# Editing a nanobody against a barstar domain-containing protein

The target is a barstar (barnase inhibitor) domain-containing protein from Bacteroidaceae.

Target sequence: MKGIFFVENSNEYRAPDTYLAYVSPVDDVQDLYVKLAETLDFPNYFGENWDALIDFYRDFTWIEQKAIVIFHENLSGLSDLELEKYLGCVLICLDTWSDGLEHCISFVFSHQDERRIFHILSDKMNEMRNV

Starting nanobody, numbered sequentially along the chain: QVQLQESGGGLVQAGGSLRLSCAASGSNFSDRLHGWYRQAPGKQRELLASILPLNIAIYADSVKDRFTISRDNAKNTVYLQINSLKPEDTAVYYCNSELLLDDGTYDDYWGQGTQVTVSS

Nothing here comes from a binding measurement; every structure and outcome is a prediction.

## Y106->V

With Y106->V in CDR3, the binder is a comparable predicted hit to the incumbent, the best design so far, which is still the starting sequence. Tyrosine hydrogen-bonds to the target's E114 and packs against it. Valine has no hydroxyl and instead packs against the target's F118, so a hydrophobic contact may offset the lost polar one. Y106 stays.

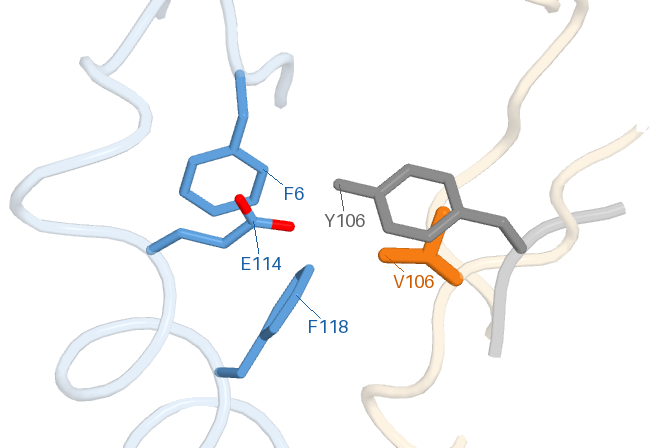
Y106->V beside target F6, E114 and F118, with the old side chain gray, the new one orange and target residues blue. In every panel, a dashed line is a polar contact in that particular model; the description keeps to bonds found in a majority of the models.

## L54->Y, Y59->F and D102->G

This variant looks like neither a better nor a worse predicted binder than the incumbent, and is set aside. In CDR2, Y54 keeps leucine's packing on target A67 and C104 but loses V69. F59 keeps tyrosine's backbone hydrogen bonds to target S10 and E12 and its packing on R14, none of which needs the hydroxyl. CDR3 position 102 only grazes the target as either residue.

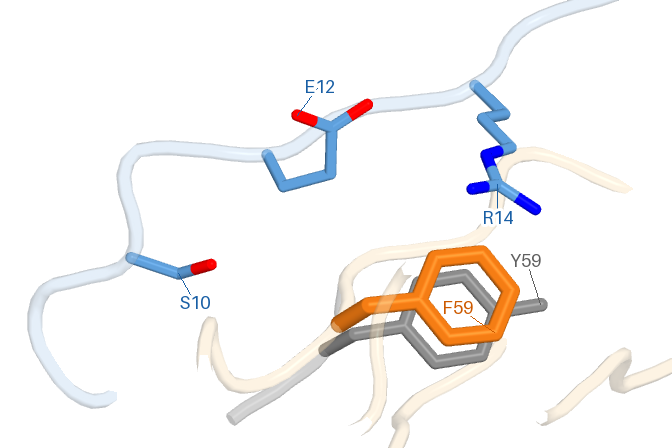
Y59->F with target S10, E12 and R14.

## P53->V

P53->V is predicted to weaken binding sharply. The CDR2 proline packs against the target's F5, whereas the valine design cannot be placed reliably on the target. Both residues are nonpolar, so the loss may reflect proline's ring shape or its restraint on the loop backbone.

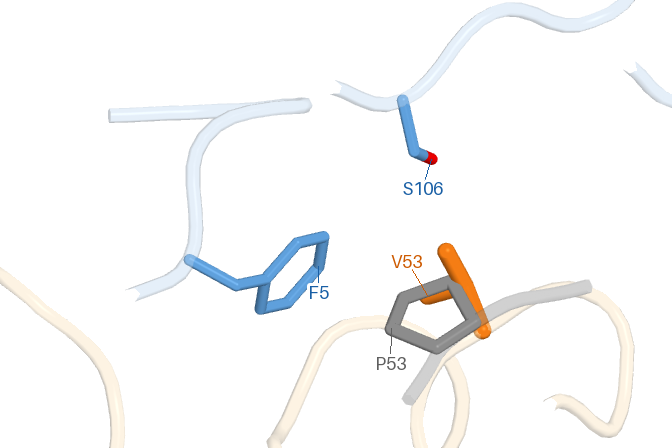
P53->V with target F5 and S106.

## E98->L

Applied to this binder, E98->L is predicted to be detrimental to binding. The CDR3 glutamate only brushes the target's F6. Leucine might seem a natural partner for that ring, yet no dependable complex emerges, and such a faint original contact does not explain why.

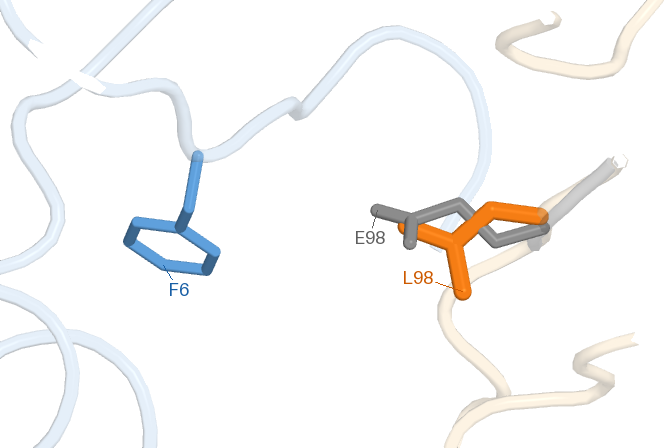
E98->L with target F6.

## P53->A, L100->I and D103->K

The binder with these edits is a much weaker predicted hit than the incumbent, with no reliable binding mode. Originally, P53 rests on target F5, and D103 in CDR3 skims F118. Nearby, L100 packs against target M1, F6 and F118 and shares a backbone hydrogen bond with M1. Removing the proline, moving leucine's branch toward the backbone and reversing a charge could each contribute.

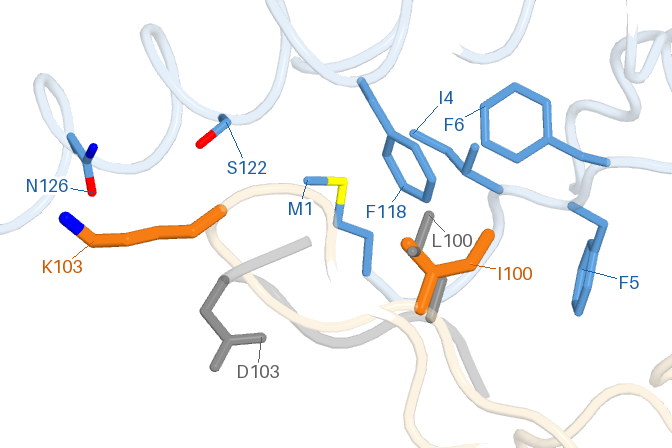
L100->I and D103->K with target M1, I4, F5, F6, F118, S122 and N126.

## L54->W

The L54->W variant looks about as good as the incumbent in prediction, and is not kept. Like tyrosine, tryptophan holds on to target A67 and C104 while giving up V69. There seems to be room for a large ring, but no reward for it.

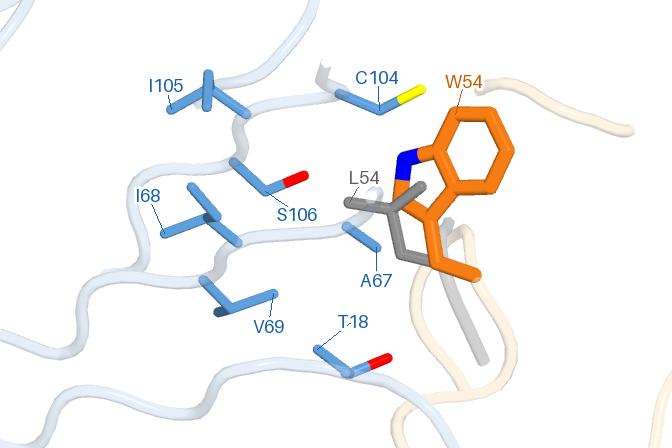
L54->W with target T18, A67, V69, C104 and neighbors.

## P53->M, I58->Y and L101->F

Together, these edits are predicted to weaken binding. M53 still packs on target F5. In CDR2, Y58 exchanges isoleucine's contact with target V7 for N9 and E12, keeping Y13. In CDR3, F101 forms a backbone hydrogen bond with target M1, which leucine only grazed.

The binder's L52 and I56 gain packing on target Y13, but L33 loses F5, L54 loses C104, and Y59 loses its backbone bond to E12. The losses may outweigh the gains, though no single edit can be blamed.

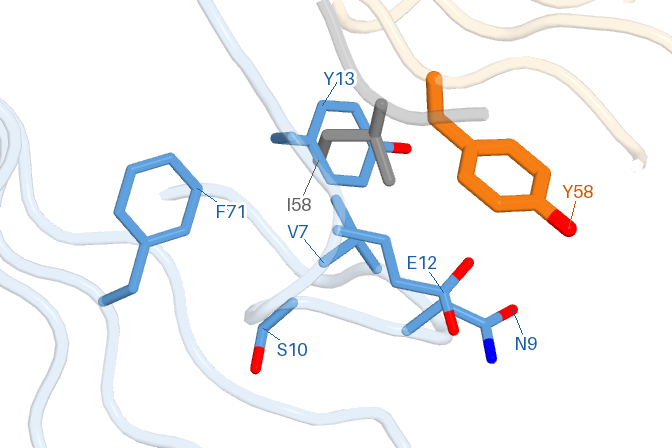
I58->Y with target V7, N9, S10, E12, Y13 and F71.

## G104->T

G104->T is predicted to be detrimental to binding. This CDR3 glycine sits at the edge of contact with the target's F118, and the threonine design has no trustworthy placement. A hydroxyl may be a poor match for that nonpolar neighbor, although the contacts cannot establish this.

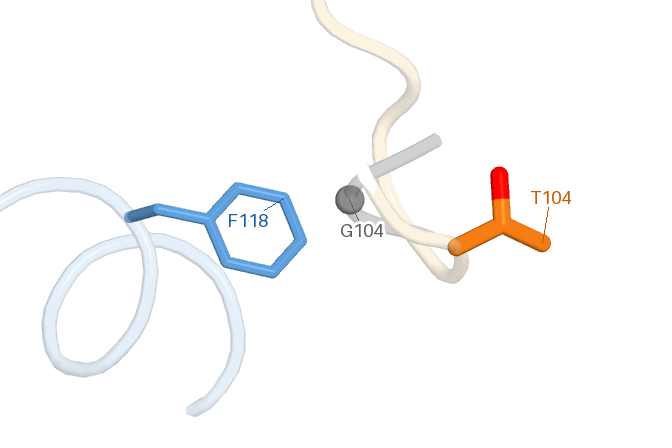
G104->T with target F118.

## D31->S

With D31->S, the binder is a weaker predicted hit than the incumbent. The CDR1 aspartate lies against the target's K2, a natural pairing of opposite charges. Neutral serine loses that contact and just brushes target F5. The binder's L33 also lets go of F5, and L100 of M1 and F118, suggesting that D31 helps seat the neighboring hydrophobic contacts.

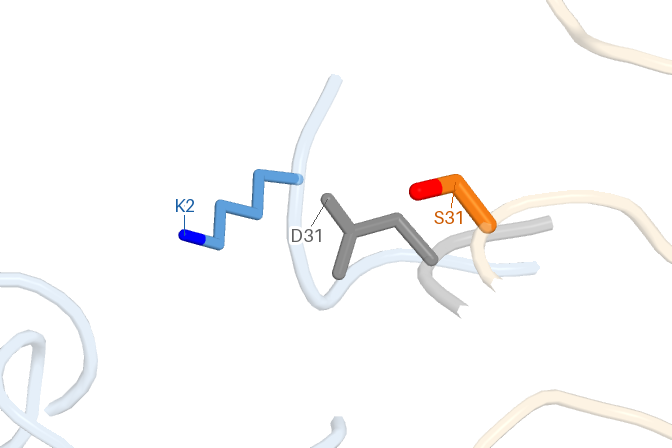
D31->S with target K2.

## Y106->W

The Y106->W variant looks like a far worse predicted binder than the incumbent. Tyrosine's hydrogen bond and packing with target E114 give way to an uncertain complex. Since valine loses those contacts at no clear cost, tryptophan's bulk is the likelier problem.

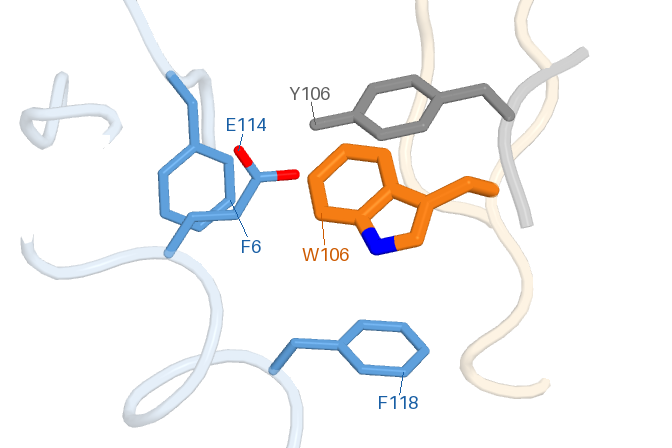
Y106->W with target F6, E114 and F118.

## Y59->K, E98->L and D102->Q

This combination is predicted to weaken binding greatly, and it yields no convincing complex. E98 and D102 have only marginal contacts, but Y59 hydrogen-bonds through the backbone to target S10 and E12 and packs on R14. Lysine would bring a positive charge toward that arginine. However, E98->L is already unfavorable alone, so the blame cannot be pinned on K59.

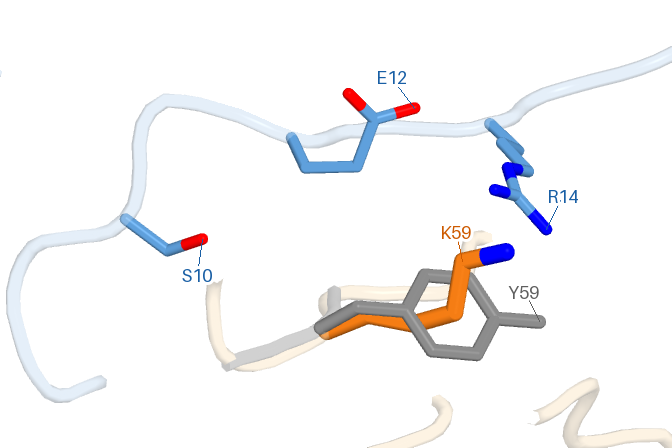
Y59->K, laid onto the earlier design's pose, with target S10, E12 and R14.

## L54->G

L54->G is predicted to be neutral for binding, and the incumbent stays. Glycine gives up all packing on target A67, V69 and C104, gaining a backbone hydrogen bond to T18. With both glycine and tryptophan tolerated, this side chain seems to carry little of the interface.

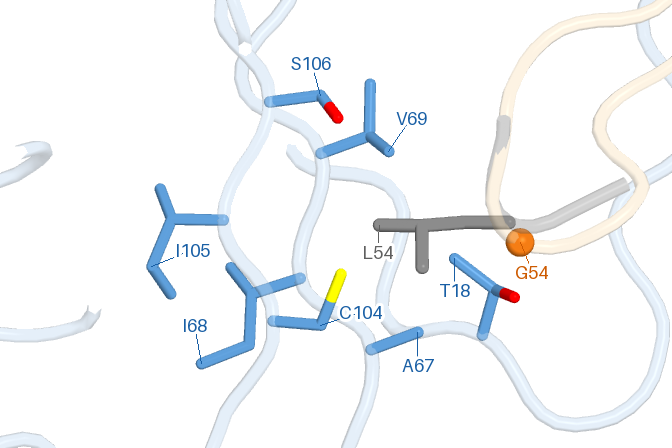
L54->G with target T18, A67, V69, C104 and neighbors.

## L54->R, I58->H and G104->V

The binder with these edits is a stronger predicted hit and becomes the incumbent. R54 retains only target C104 among leucine's partners. H58 trades target V7 for N9 and E12 while keeping Y13. Where glycine hardly reached target F118, V104 packs against F118, L121, S122 and M125, a largely hydrophobic helical surface.

Elsewhere, the binder's L52 gains target Y13 and F71, and I56 swaps V69 for Y13. Target E12 loses its backbone bond with Y59 and its packing with framework K64.

Valine is a tempting explanation: it resembles threonine in shape, with a methyl replacing the hydroxyl, which should suit this surface. Still, no design isolates it, so the credit belongs to the set.

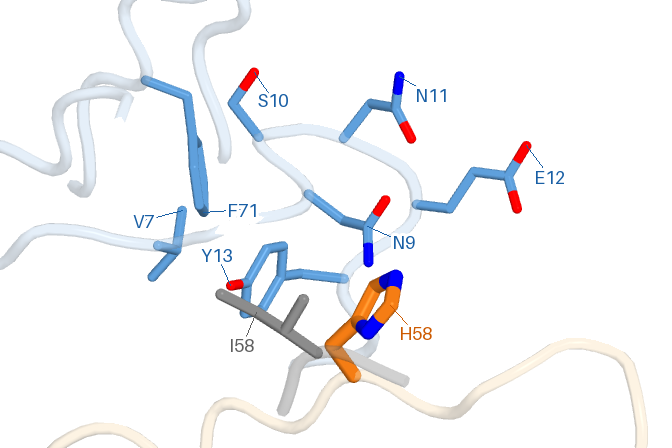
I58->H with target N9, E12, Y13 and neighbors.

## L33->W

The L33->W variant looks like a much worse predicted binder than the new incumbent. The CDR1 leucine packs on target F5, and with tryptophan the binding mode becomes unreliable. Since the binder's L52 and P53 also gather around F5, there may be no room for an indole.

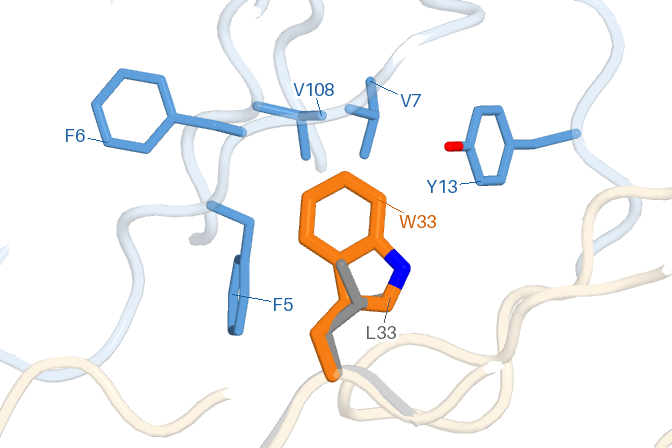
L33->W, laid onto the earlier design's pose, with target F5, F6, V7, Y13 and V108.

## E98->M

E98->M is predicted to weaken binding severely. Glutamate's light touch on target F6 is replaced by no credible complex. Methionine and leucine both remove a charge here and both fare badly, hinting that the position prefers a polar side chain.

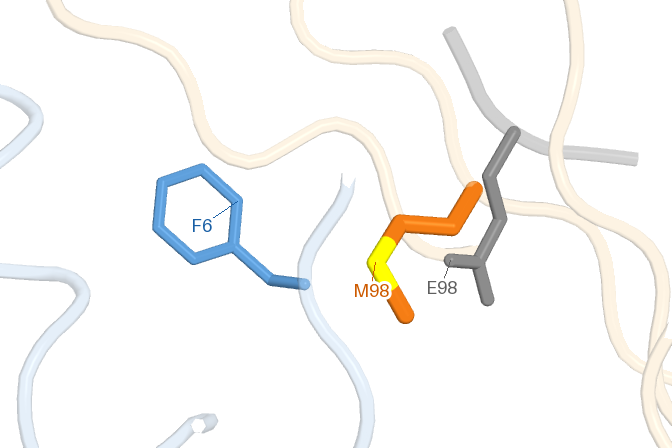
E98->M with target F6.

## L101->I

L101->I is predicted to be highly detrimental to binding. Leucine only skims target M1, yet its isomer leaves the complex unresolved. The contacts offer no explanation, though branching next to the backbone might disturb the shape of CDR3.

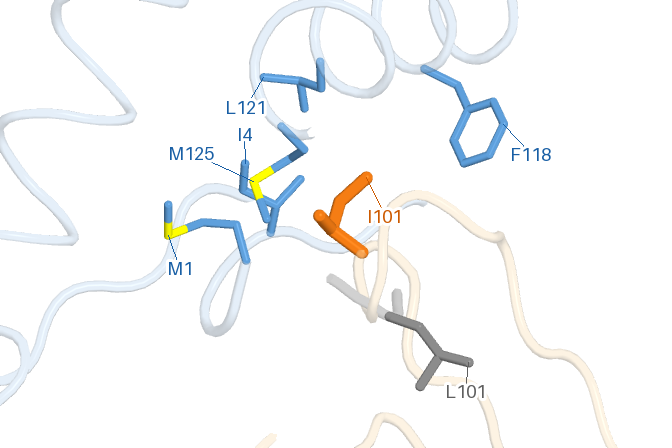
L101->I with target M1, I4, F118, L121 and M125.

## A57->I

With A57->I, the binder is a far stronger predicted hit and takes over as incumbent. This CDR2 position makes the same backbone hydrogen bond with target R14 before and after. Framework L47 regains packing on target E8, while L52 loses F71 and V108. These shifts hardly explain so large a gain. Isoleucine favors an extended backbone, so it may steady the pairing with the target's loop.

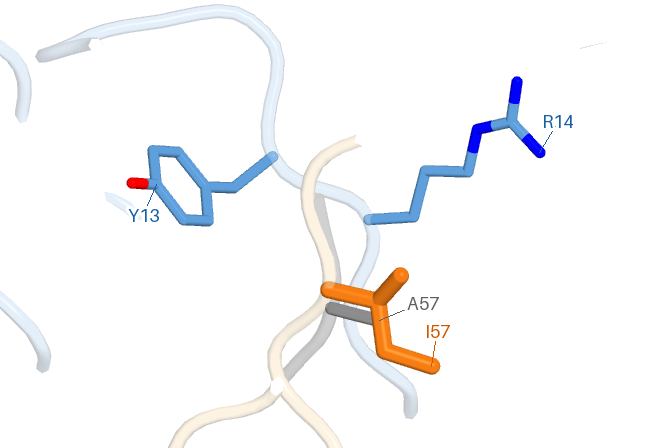
A57->I with target Y13 and R14.

## E98->K

The E98->K variant looks like a better predicted binder than the incumbent, and is kept. Glutamate lightly touches target F6 and H111, while lysine brushes only F6. Framework Y37 gains a hydrogen bond to target E8. Lysine keeps the position polar, unlike leucine or methionine, and its positive charge may better suit this acidic target, although it forms no salt bridge.

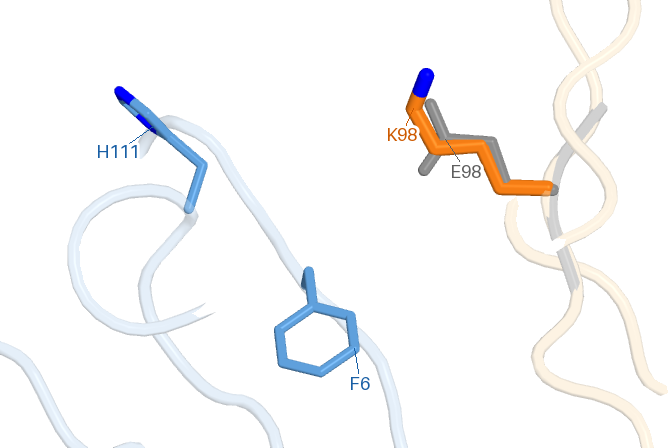
E98->K with target F6 and H111.

## The resulting design

The best design overall carries L54->R, A57->I, I58->H, E98->K and G104->V. It is predicted to bind far better than the starting nanobody, with a confidently modelled interface.

Final sequence: QVQLQESGGGLVQAGGSLRLSCAASGSNFSDRLHGWYRQAPGKQRELLASILPRNIIHYADSVKDRFTISRDNAKNTVYLQINSLKPEDTAVYYCNSKLLLDDVTYDDYWGQGTQVTVSS

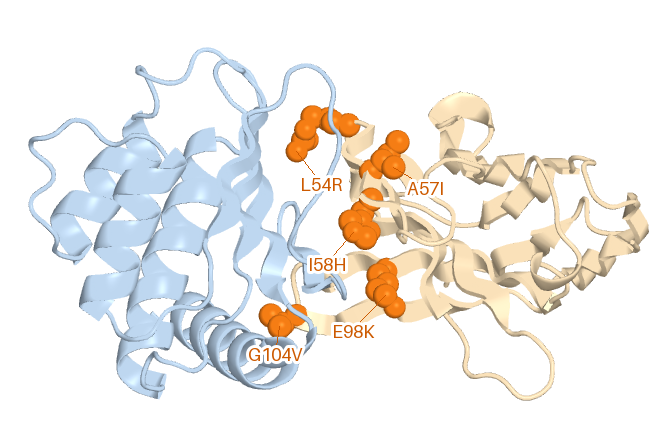
The final complex, with the target pale blue, the binder pale orange and side chains that differ from the start as orange spheres.

## What this target wants from a binder

The predictions favor compact nonpolar packing around target F5, supplied by the binder's L33, L52 and P53, along with an acidic residue at 31. In the final model, D31 forms a salt bridge with target K2.

Along the target loop from E8 to A15, they favor isoleucine at binder position 57, its backbone paired with R14. Binder L52, I56 and H58 surround target Y13, Y59 lies against R14, and Y37 and L47 engage E8. One possible weak spot remains, where the binder's D61 sits near the like-charged target E12.

In CDR3, the favored arrangement has L100, L101 and D102 hydrogen-bonding to the backbone of target M1, with L100 also packing on M1, I4 and F118. A small hydrophobic V104 covers the target helix from F118 to M125, though its individual contribution is untested. Lysine is the best residue tried at 98.

Binder position 54 is permissive, with the final arginine packing on target C104 and hydrogen-bonding to S106. Position 106 accepts valine as well as tyrosine, which ends up against target F6.

The predictions argue against tryptophan at binder position 33 or 106, serine at 31, leucine or methionine at 98, isoleucine at 101 and threonine at 104. Every design that replaces P53 also fares worse, so they favor leaving that proline alone.